Biochemist: This site on the MoaF-like domain-containing protein from Collimonas mixes hydrophobic side chains with acids and lysines. How does a nanobody cover the greasy parts while satisfying the charges?

The target sequence: MQASAQEAAQTMAPAAVSDSAVGPSAADFPAAGKAVEVVFGDAIIDLNFRDLNTLSIYCRSGIFKGITETVQYTAVKIRPQVYMVYWHEPDSKLNVVHVEDFEHGTVHTNVAYPDGKFVHFKGSIKIVGNAK

The starting nanobody: QVQLQESGGGLVQAGGSLRLSCAASGSIFDLFFVGWYRQAPGKEREQVAGILDSGLTFYADSVKGRFTISRDNDTVYLQMNSLKPEDTAVYYCAALEDPEDIFFSHDIYWGQGTQVTVSS

Modelled complex:
């Protein structure tokens, strides 16, 4: 009994935390394998969640129109239909956290810049098809 | 309120160089982002390079290693080396004052553009 408790505690210890990717995405993430549209102001962004780890981002409008970036993401279930989805963008050096509410079709984007600037905005989200 | 004026375009043979300038009406360091964009006839505008107020720079894959963005107090530069015919376009300078402006096209300040023509 004591060995089982110690093994459980040791297995729960964070082994790969440093600068590695976060843990695996929730298997029930509704957007896994899906194409998602998000809108912030008049900026339209396509989020292609190719699988449980890979996201391709395409800016359809705005100052970054035509920009594509492919990132490793993690989706954490907050409650049914509500997920915290986050990633690091290796090209732009941005860190992004979304709170994606598929029940109400809302998304909060939180963007942290390398110099410490921080932006939040509320937009809309919808699943529009299968990811390609 | 922010006024941007590009200069330095022209005709150059493939393999040549040009340096574009974008003069701003105020301090470049008061702007969150300044970037260079280009639009060839019949094509969509694309980002070429950008610089944040922090000094962090970005480049389109098609220009990496050939183009360099830099700045001083009131001017942003684009040094374009090893030019190719496919670099032919009108080049625009654009700026955002604040990080939140990235979501609103009406908050983008644009210059009027300068033509770059690269002959083969």
């Amino acid at each position: 009994m004591q060995a089982s408790a110690q093994e459980a505690a040791q297995t729960m210890a964070p082994a790969a935390v440093s600068d590695s990717a976060v843990g695996p995405s929730a298997a029930d993430f509704p957007a896994a394998g899906k194409a998602v549209e998000v809108v912030f102001g008049d900026a339209i962004i396509d989020l292609n969640f190719r699988d449980l780890n890979t996201l391709s981002i395409y800016c359809r409008s705005g100052i970054f129109k035509g920009i594509t970036e492919t990132v490793q993401y993690t989706a954490v279930k907050i409650r049914p239909q509500v997920y915290m989805v986050y990633w690091h963008e290796p090209d732009s050096k941005l860190n992004v956290v979304h709170v994606e509410d598929f029940e109400h079709g809302t998304v909060h984007t939180n963007v942290a810049y390398p110099d410490g600037k921080f932006v939040h905005f509320k937009g809309s989200i919808k699943i529009v098809g299968n990811a390609k | 309120q922010v006024q941007l004026q590009e200069s330095g375009g022209g005709l150059v043979q493939a393999g040549g160089s040009l340096r574009l300038s974008c003069a701003a009406s105020g301090s470049i360091f008061d702007l969150f982002f300044v970037g260079w964009y280009r639009q060839a006839p019949g094509k969509e505008r694309e980002q070429v390079a950008g610089i944040l107020d922090s000094g962090l720079t970005f480049y389109a894959d098609s220009v990496k290693g050939r183009f360099t963005i830099s700045r001083d107090n009131d001017t942003v530069y684009l040094q374009m080396n090893s030019l190719k015919p496919e670099d032919t376009a009108v080049y625009y300078c654009a700026a955002l004052e604040d990080p939140e402006d990235i979501f609103f096209s009406h908050d983008i300040y644009w210059g009027q553009g300068t033509q770059v023509t690269v002959s083969s």

Structural biologist: Every structure and outcome here is a computed prediction, with no experiment behind it. Numbering runs sequentially along each chain, without an antibody scheme, and residues are the binder's unless I assign them to the target.

Biochemist: What does F58->K do in CDR2?

Structural biologist: It is predicted to bind better and becomes the parent sequence, the best so far, on which further changes are made. F58 rests against target S92, whereas lysine forms a salt bridge with target E69, suggesting that a positive charge suits this spot. F103 also gains contact with target T109 and V119.

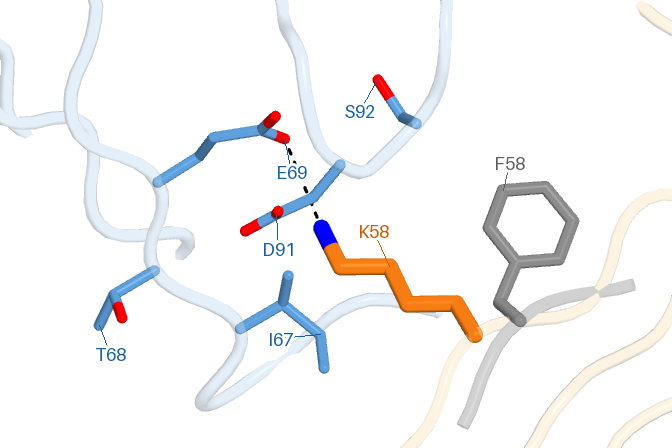
F58->K beside target E69 and S92, with the old side chain gray, the new one orange and target residues blue. Throughout, dashed lines are the polar contacts of just the one model drawn; some don't hold up in repeat predictions, and the text doesn't count them.

Biochemist: And L52->F, also in CDR2?

Structural biologist: It ranks about the same, so the parent sequence stays. Leucine grazes target Y113, while the larger ring meets target F64. I108 gains target G62, but K58 loses its salt bridge, so gains and losses may cancel.

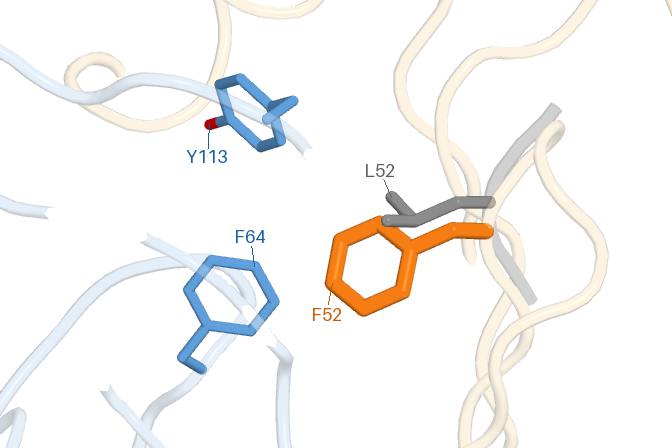
L52->F with target F64 and Y113.

Biochemist: What about I108->L in CDR3?

Structural biologist: Computed binding drops sharply, and the change is discarded. Isoleucine lies against target I63, but with leucine the complex cannot be placed reliably, leaving no contacts to explain the drop.

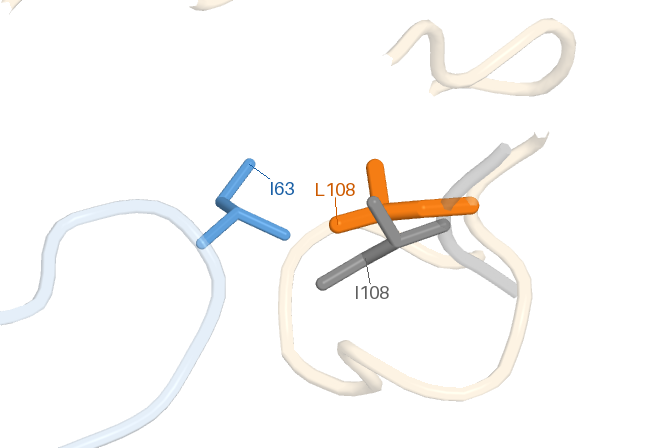
I108->L with target I63.

Biochemist: How does P99->D in CDR3 fare?

Structural biologist: It ranks far worse, so proline stays. Aspartate keeps proline's contact with target K117 and adds target V119. Although CDR2 gains contacts, I102 loses target F64 and F103 loses target V119. Replacing the rigid proline may, in this sequence, disturb the loop's hydrophobic packing.

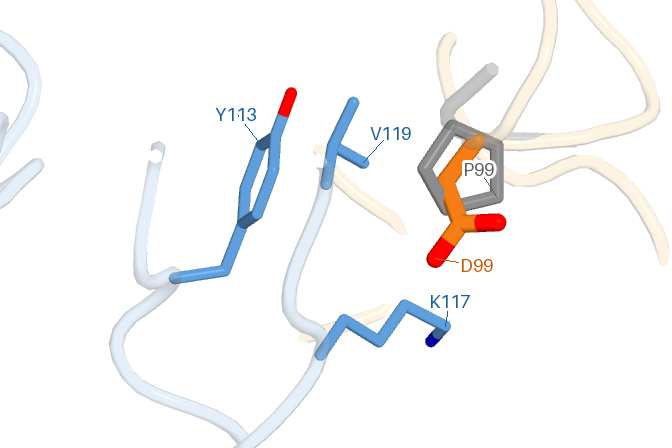
P99->D with target Y113, K117 and V119.

Biochemist: And L96->I, in the same loop?

Structural biologist: Computed binding holds level, and leucine is retained. Either isomer sits against target I63. That residue also gains a backbone hydrogen bond from Q47 and contact with I102, without evident benefit.

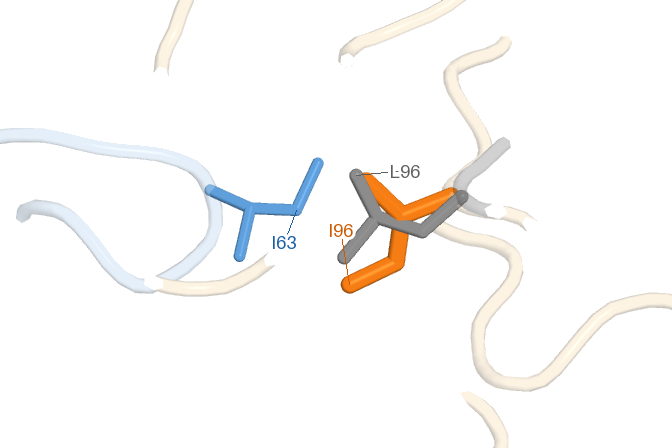
L96->I with target I63.

Biochemist: This round combines F33->L in CDR1, L56->G in CDR2, and E100->N and F104->N in CDR3. What happens?

Structural biologist: The design is predicted to bind far better and becomes the parent sequence. Position 33 keeps target F64 but releases target I63. Glycine only skims target S92 and K93, where L56 was packed. Position 100 remains marginal near target V119, and position 104 trades packing against target G41 and F121 for faint contact with target D42 and I63.

Elsewhere, Q47, L52 and S54 gain target F64, L94 and P114 respectively, while F103 loses target T109 and V119. Less bulk may let the nanobody settle differently, but no single change can take the credit.

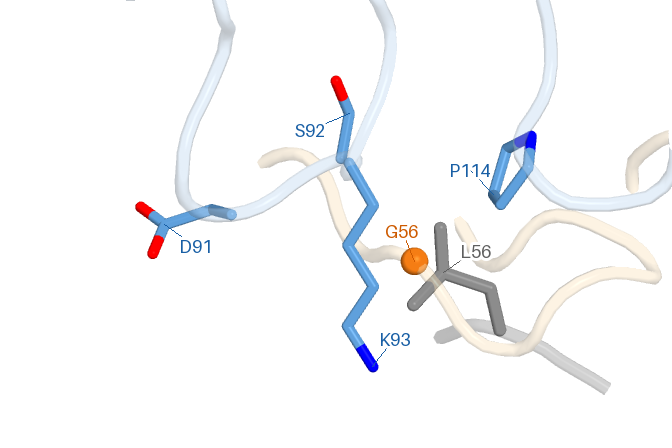
L56->G with target D91, S92, K93 and P114.

Biochemist: What does L52->F do on this parent sequence?

Structural biologist: Computed binding goes up, and the change is kept. Leucine contacts target L94, while phenylalanine spans target F64, L94 and Y113, a hydrophobic cluster suited to an aromatic ring. I102 loses target F64, but no salt bridge is lost this time, which may explain the different result.

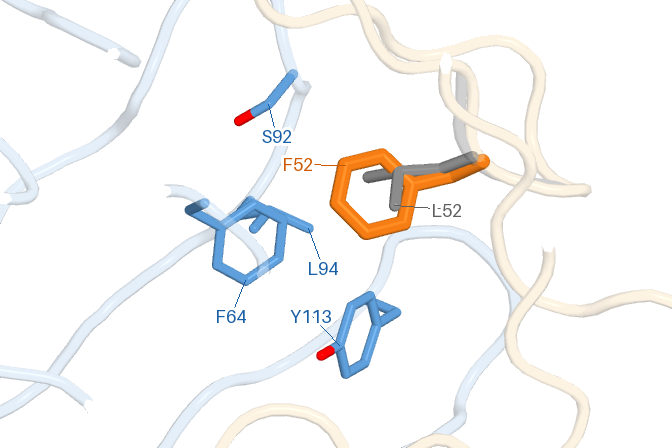
L52->F with target F64, L94 and Y113.

Biochemist: How about T57->F in CDR2, with F103->K and I108->L in CDR3?

Structural biologist: That design is much less likely to bind, by the model, and is dropped. F103 nestles against target F40, A43 and F121 and shares a backbone hydrogen bond with target D42, whereas lysine finds no lasting partner. Position 57 keeps its backbone bonds to target D91 and S92, adding packing against the former, and position 108 stays on target I63.

Also lost are the K58 bridge to target E69, the Y59 bond to target T68 and the L96 contact with target I63. Offering a charge to an aromatic patch is a plausible cause, though this round doesn't isolate it.

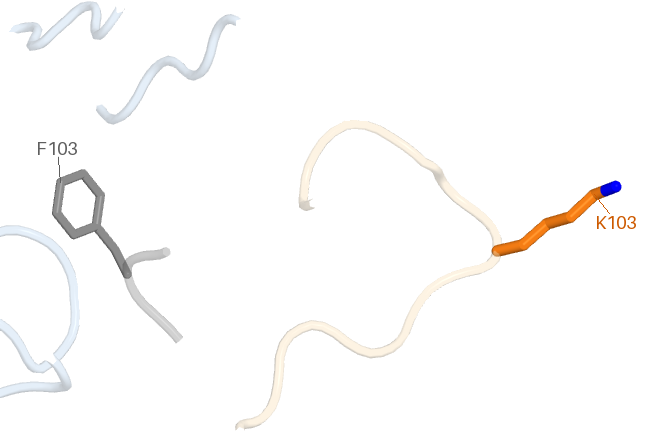
F103->K, with the old binder laid onto the new pose and no target residue near enough to draw.

Biochemist: And E97->L, H106->K and I108->L together in CDR3?

Structural biologist: They rank better, and all three enter the parent sequence. Before and after, position 97 has no stable target contact, 106 brushes target D42, and 108 meets target I63. E46 loses target K65. These contacts don't explain the gain, though a more positive loop might suit the acidic target D42. The earlier penalty for L108 apparently depends on the surrounding sequence.

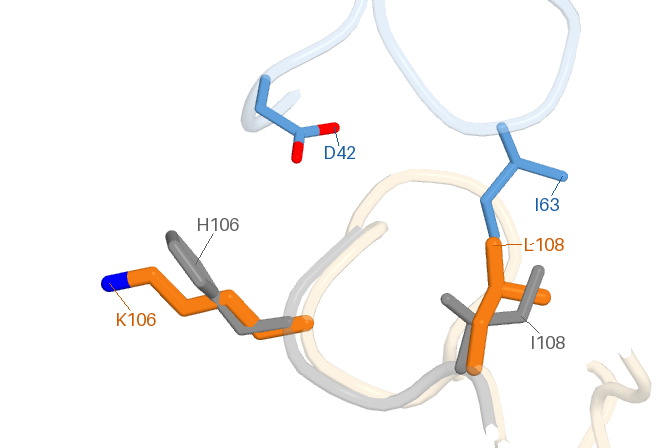
I108->L and H106->K with target D42 and I63.

Biochemist: What comes of Y59->W in CDR2?

Structural biologist: Predicted binding is about unchanged, so tyrosine stays. Both residues hydrogen-bond to target T68 backbone to backbone, which needs no particular ring. E46 regains target K65, while K64 loses its bond to the backbone of target T68.

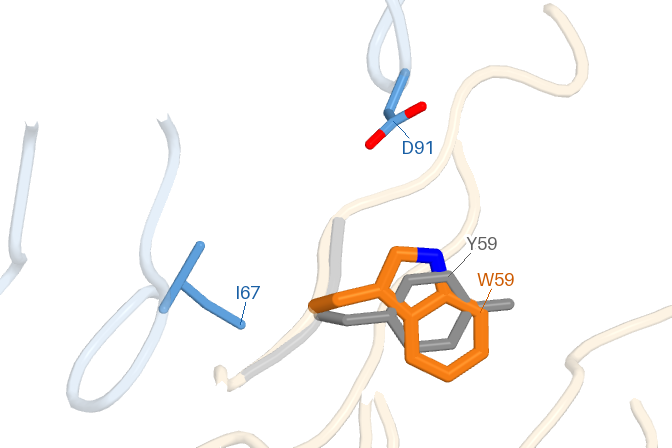
Y59->W with target I67 and D91.

Biochemist: And D53->P and Y59->A in CDR2, with P99->E in CDR3?

Structural biologist: The combination ranks level with the parent sequence and isn't adopted. Proline at 53 removes both a salt bridge to target K117 and a likely repulsion from target D115, perhaps an even trade. A59 keeps the backbone bond. Position 99 holds target K117 and exchanges target Y113 for V119, so an acid there isn't always costly.

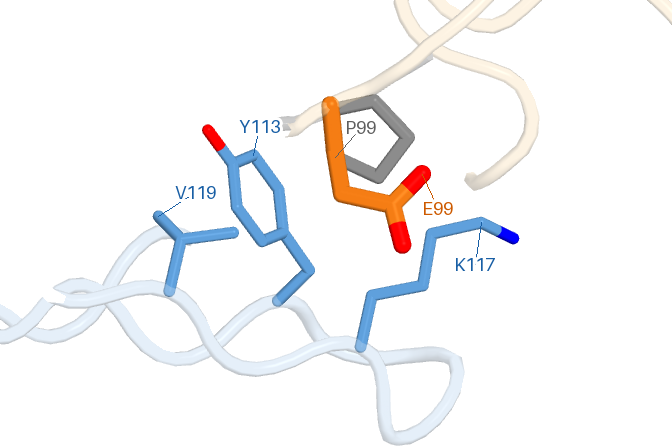
P99->E with target Y113, K117 and V119.

Biochemist: What about Y59->H?

Structural biologist: It is about as likely to bind, by the model, and isn't kept. The backbone bond gives way to glancing contact with target I67 and T68, while E46 regains target K65. Even that bond seems dispensable.

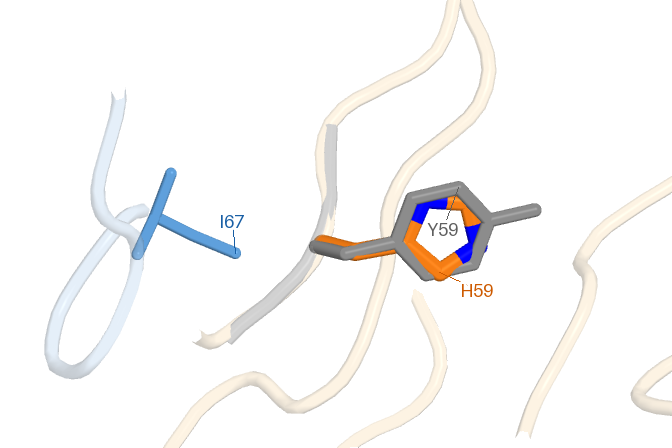
Y59->H with target I67.

Biochemist: How does K106->E in CDR3 compare?

Structural biologist: Computed binding hardly moves, and lysine remains. Either residue only grazes target D42. Tolerance of a reversed charge argues against that pairing driving the earlier gain.

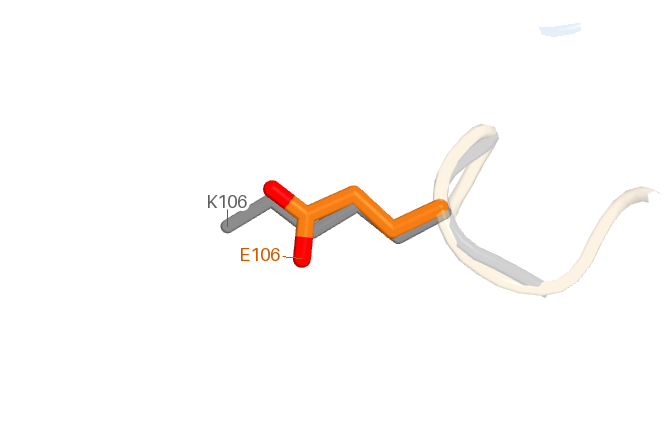
K106->E, with no target residue close enough to draw.

Biochemist: And G56->S in CDR2, with I102->R and S105->P in CDR3?

Structural biologist: They are predicted to bind far worse and are set aside. In the parent sequence, I102 lies against target F64 and F121, and S105 hydrogen-bonds to target D42 through both backbone and side chain. The variant has no dependable modelled arrangement. Arginine brings charge to a greasy spot, and proline lacks both the amide hydrogen and the hydroxyl, so either could hurt, as could the serine at 56.

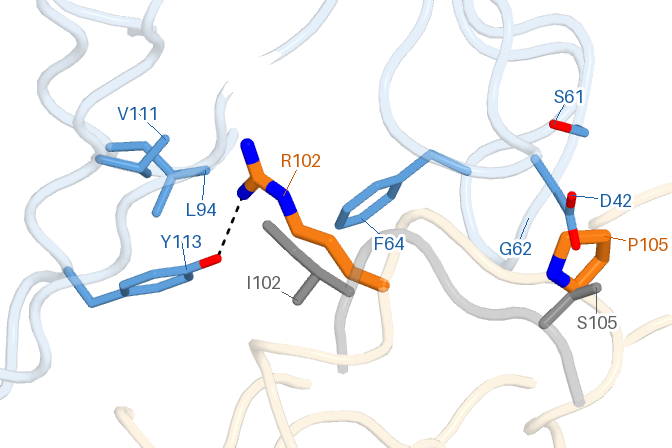
I102->R and S105->P with target residues including D42, G62 and F64.

Biochemist: What does Y59->R do?

Structural biologist: It ranks about equally, leaving the parent sequence in place. Arginine preserves the backbone bond to target T68, while K64 loses its own bond to that backbone. The side chain at 59 seems to matter little.

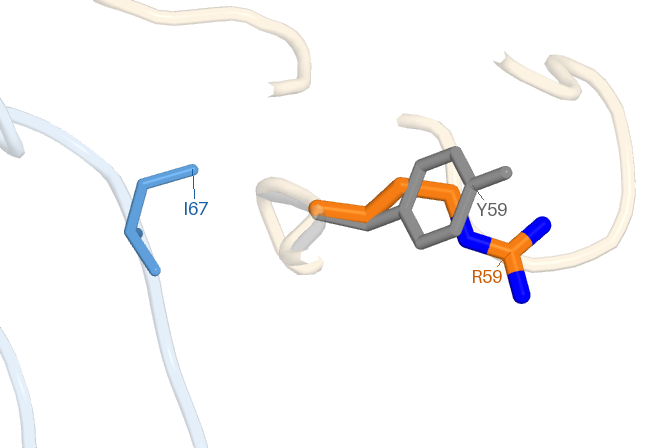
Y59->R with target I67.

Biochemist: Which design ranks best overall?

Structural biologist: The one carrying F33->L, L52->F, L56->G, F58->K, E97->L, E100->N, F104->N, H106->K and I108->L. It is predicted to bind far better than the start, with a confidently modelled interface.

Its sequence: QVQLQESGGGLVQAGGSLRLSCAASGSIFDLFLVGWYRQAPGKEREQVAGIFDSGGTKYADSVKGRFTISRDNDTVYLQMNSLKPEDTAVYYCAALLDPNDIFNSKDLYWGQGTQVTVSS

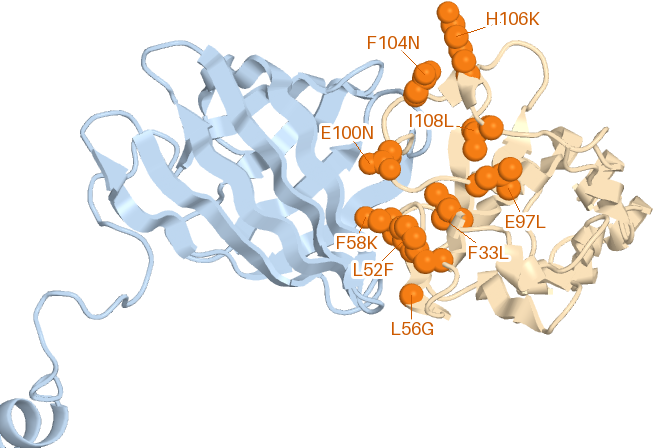
The final complex, with the target pale blue, the binder pale orange and side chains that differ from the start as orange spheres.

Biochemist: So what does this target want from a binder?

Structural biologist: The predictions favor hydrophobic packing supported by polar contacts. The individually supported choices are lysine at 58, finally bridging target E69 and E89, and phenylalanine at 52 against target F64 and L94, given suitable neighbors. The favored interface also places aromatic F103 on target F40 and F121, aliphatic I102 on target F64, leucines 96 and 108 on target I63, and S105 as a hydrogen-bond donor to target D42.

Smaller residues at 33, 56, 100 and 104 are favored as a group, while 59 and 106 tolerate variety. The predictions argue against aspartate at 99 and, less certainly because the changes came in groups, against positive charges at 102 or 103 and proline at 105.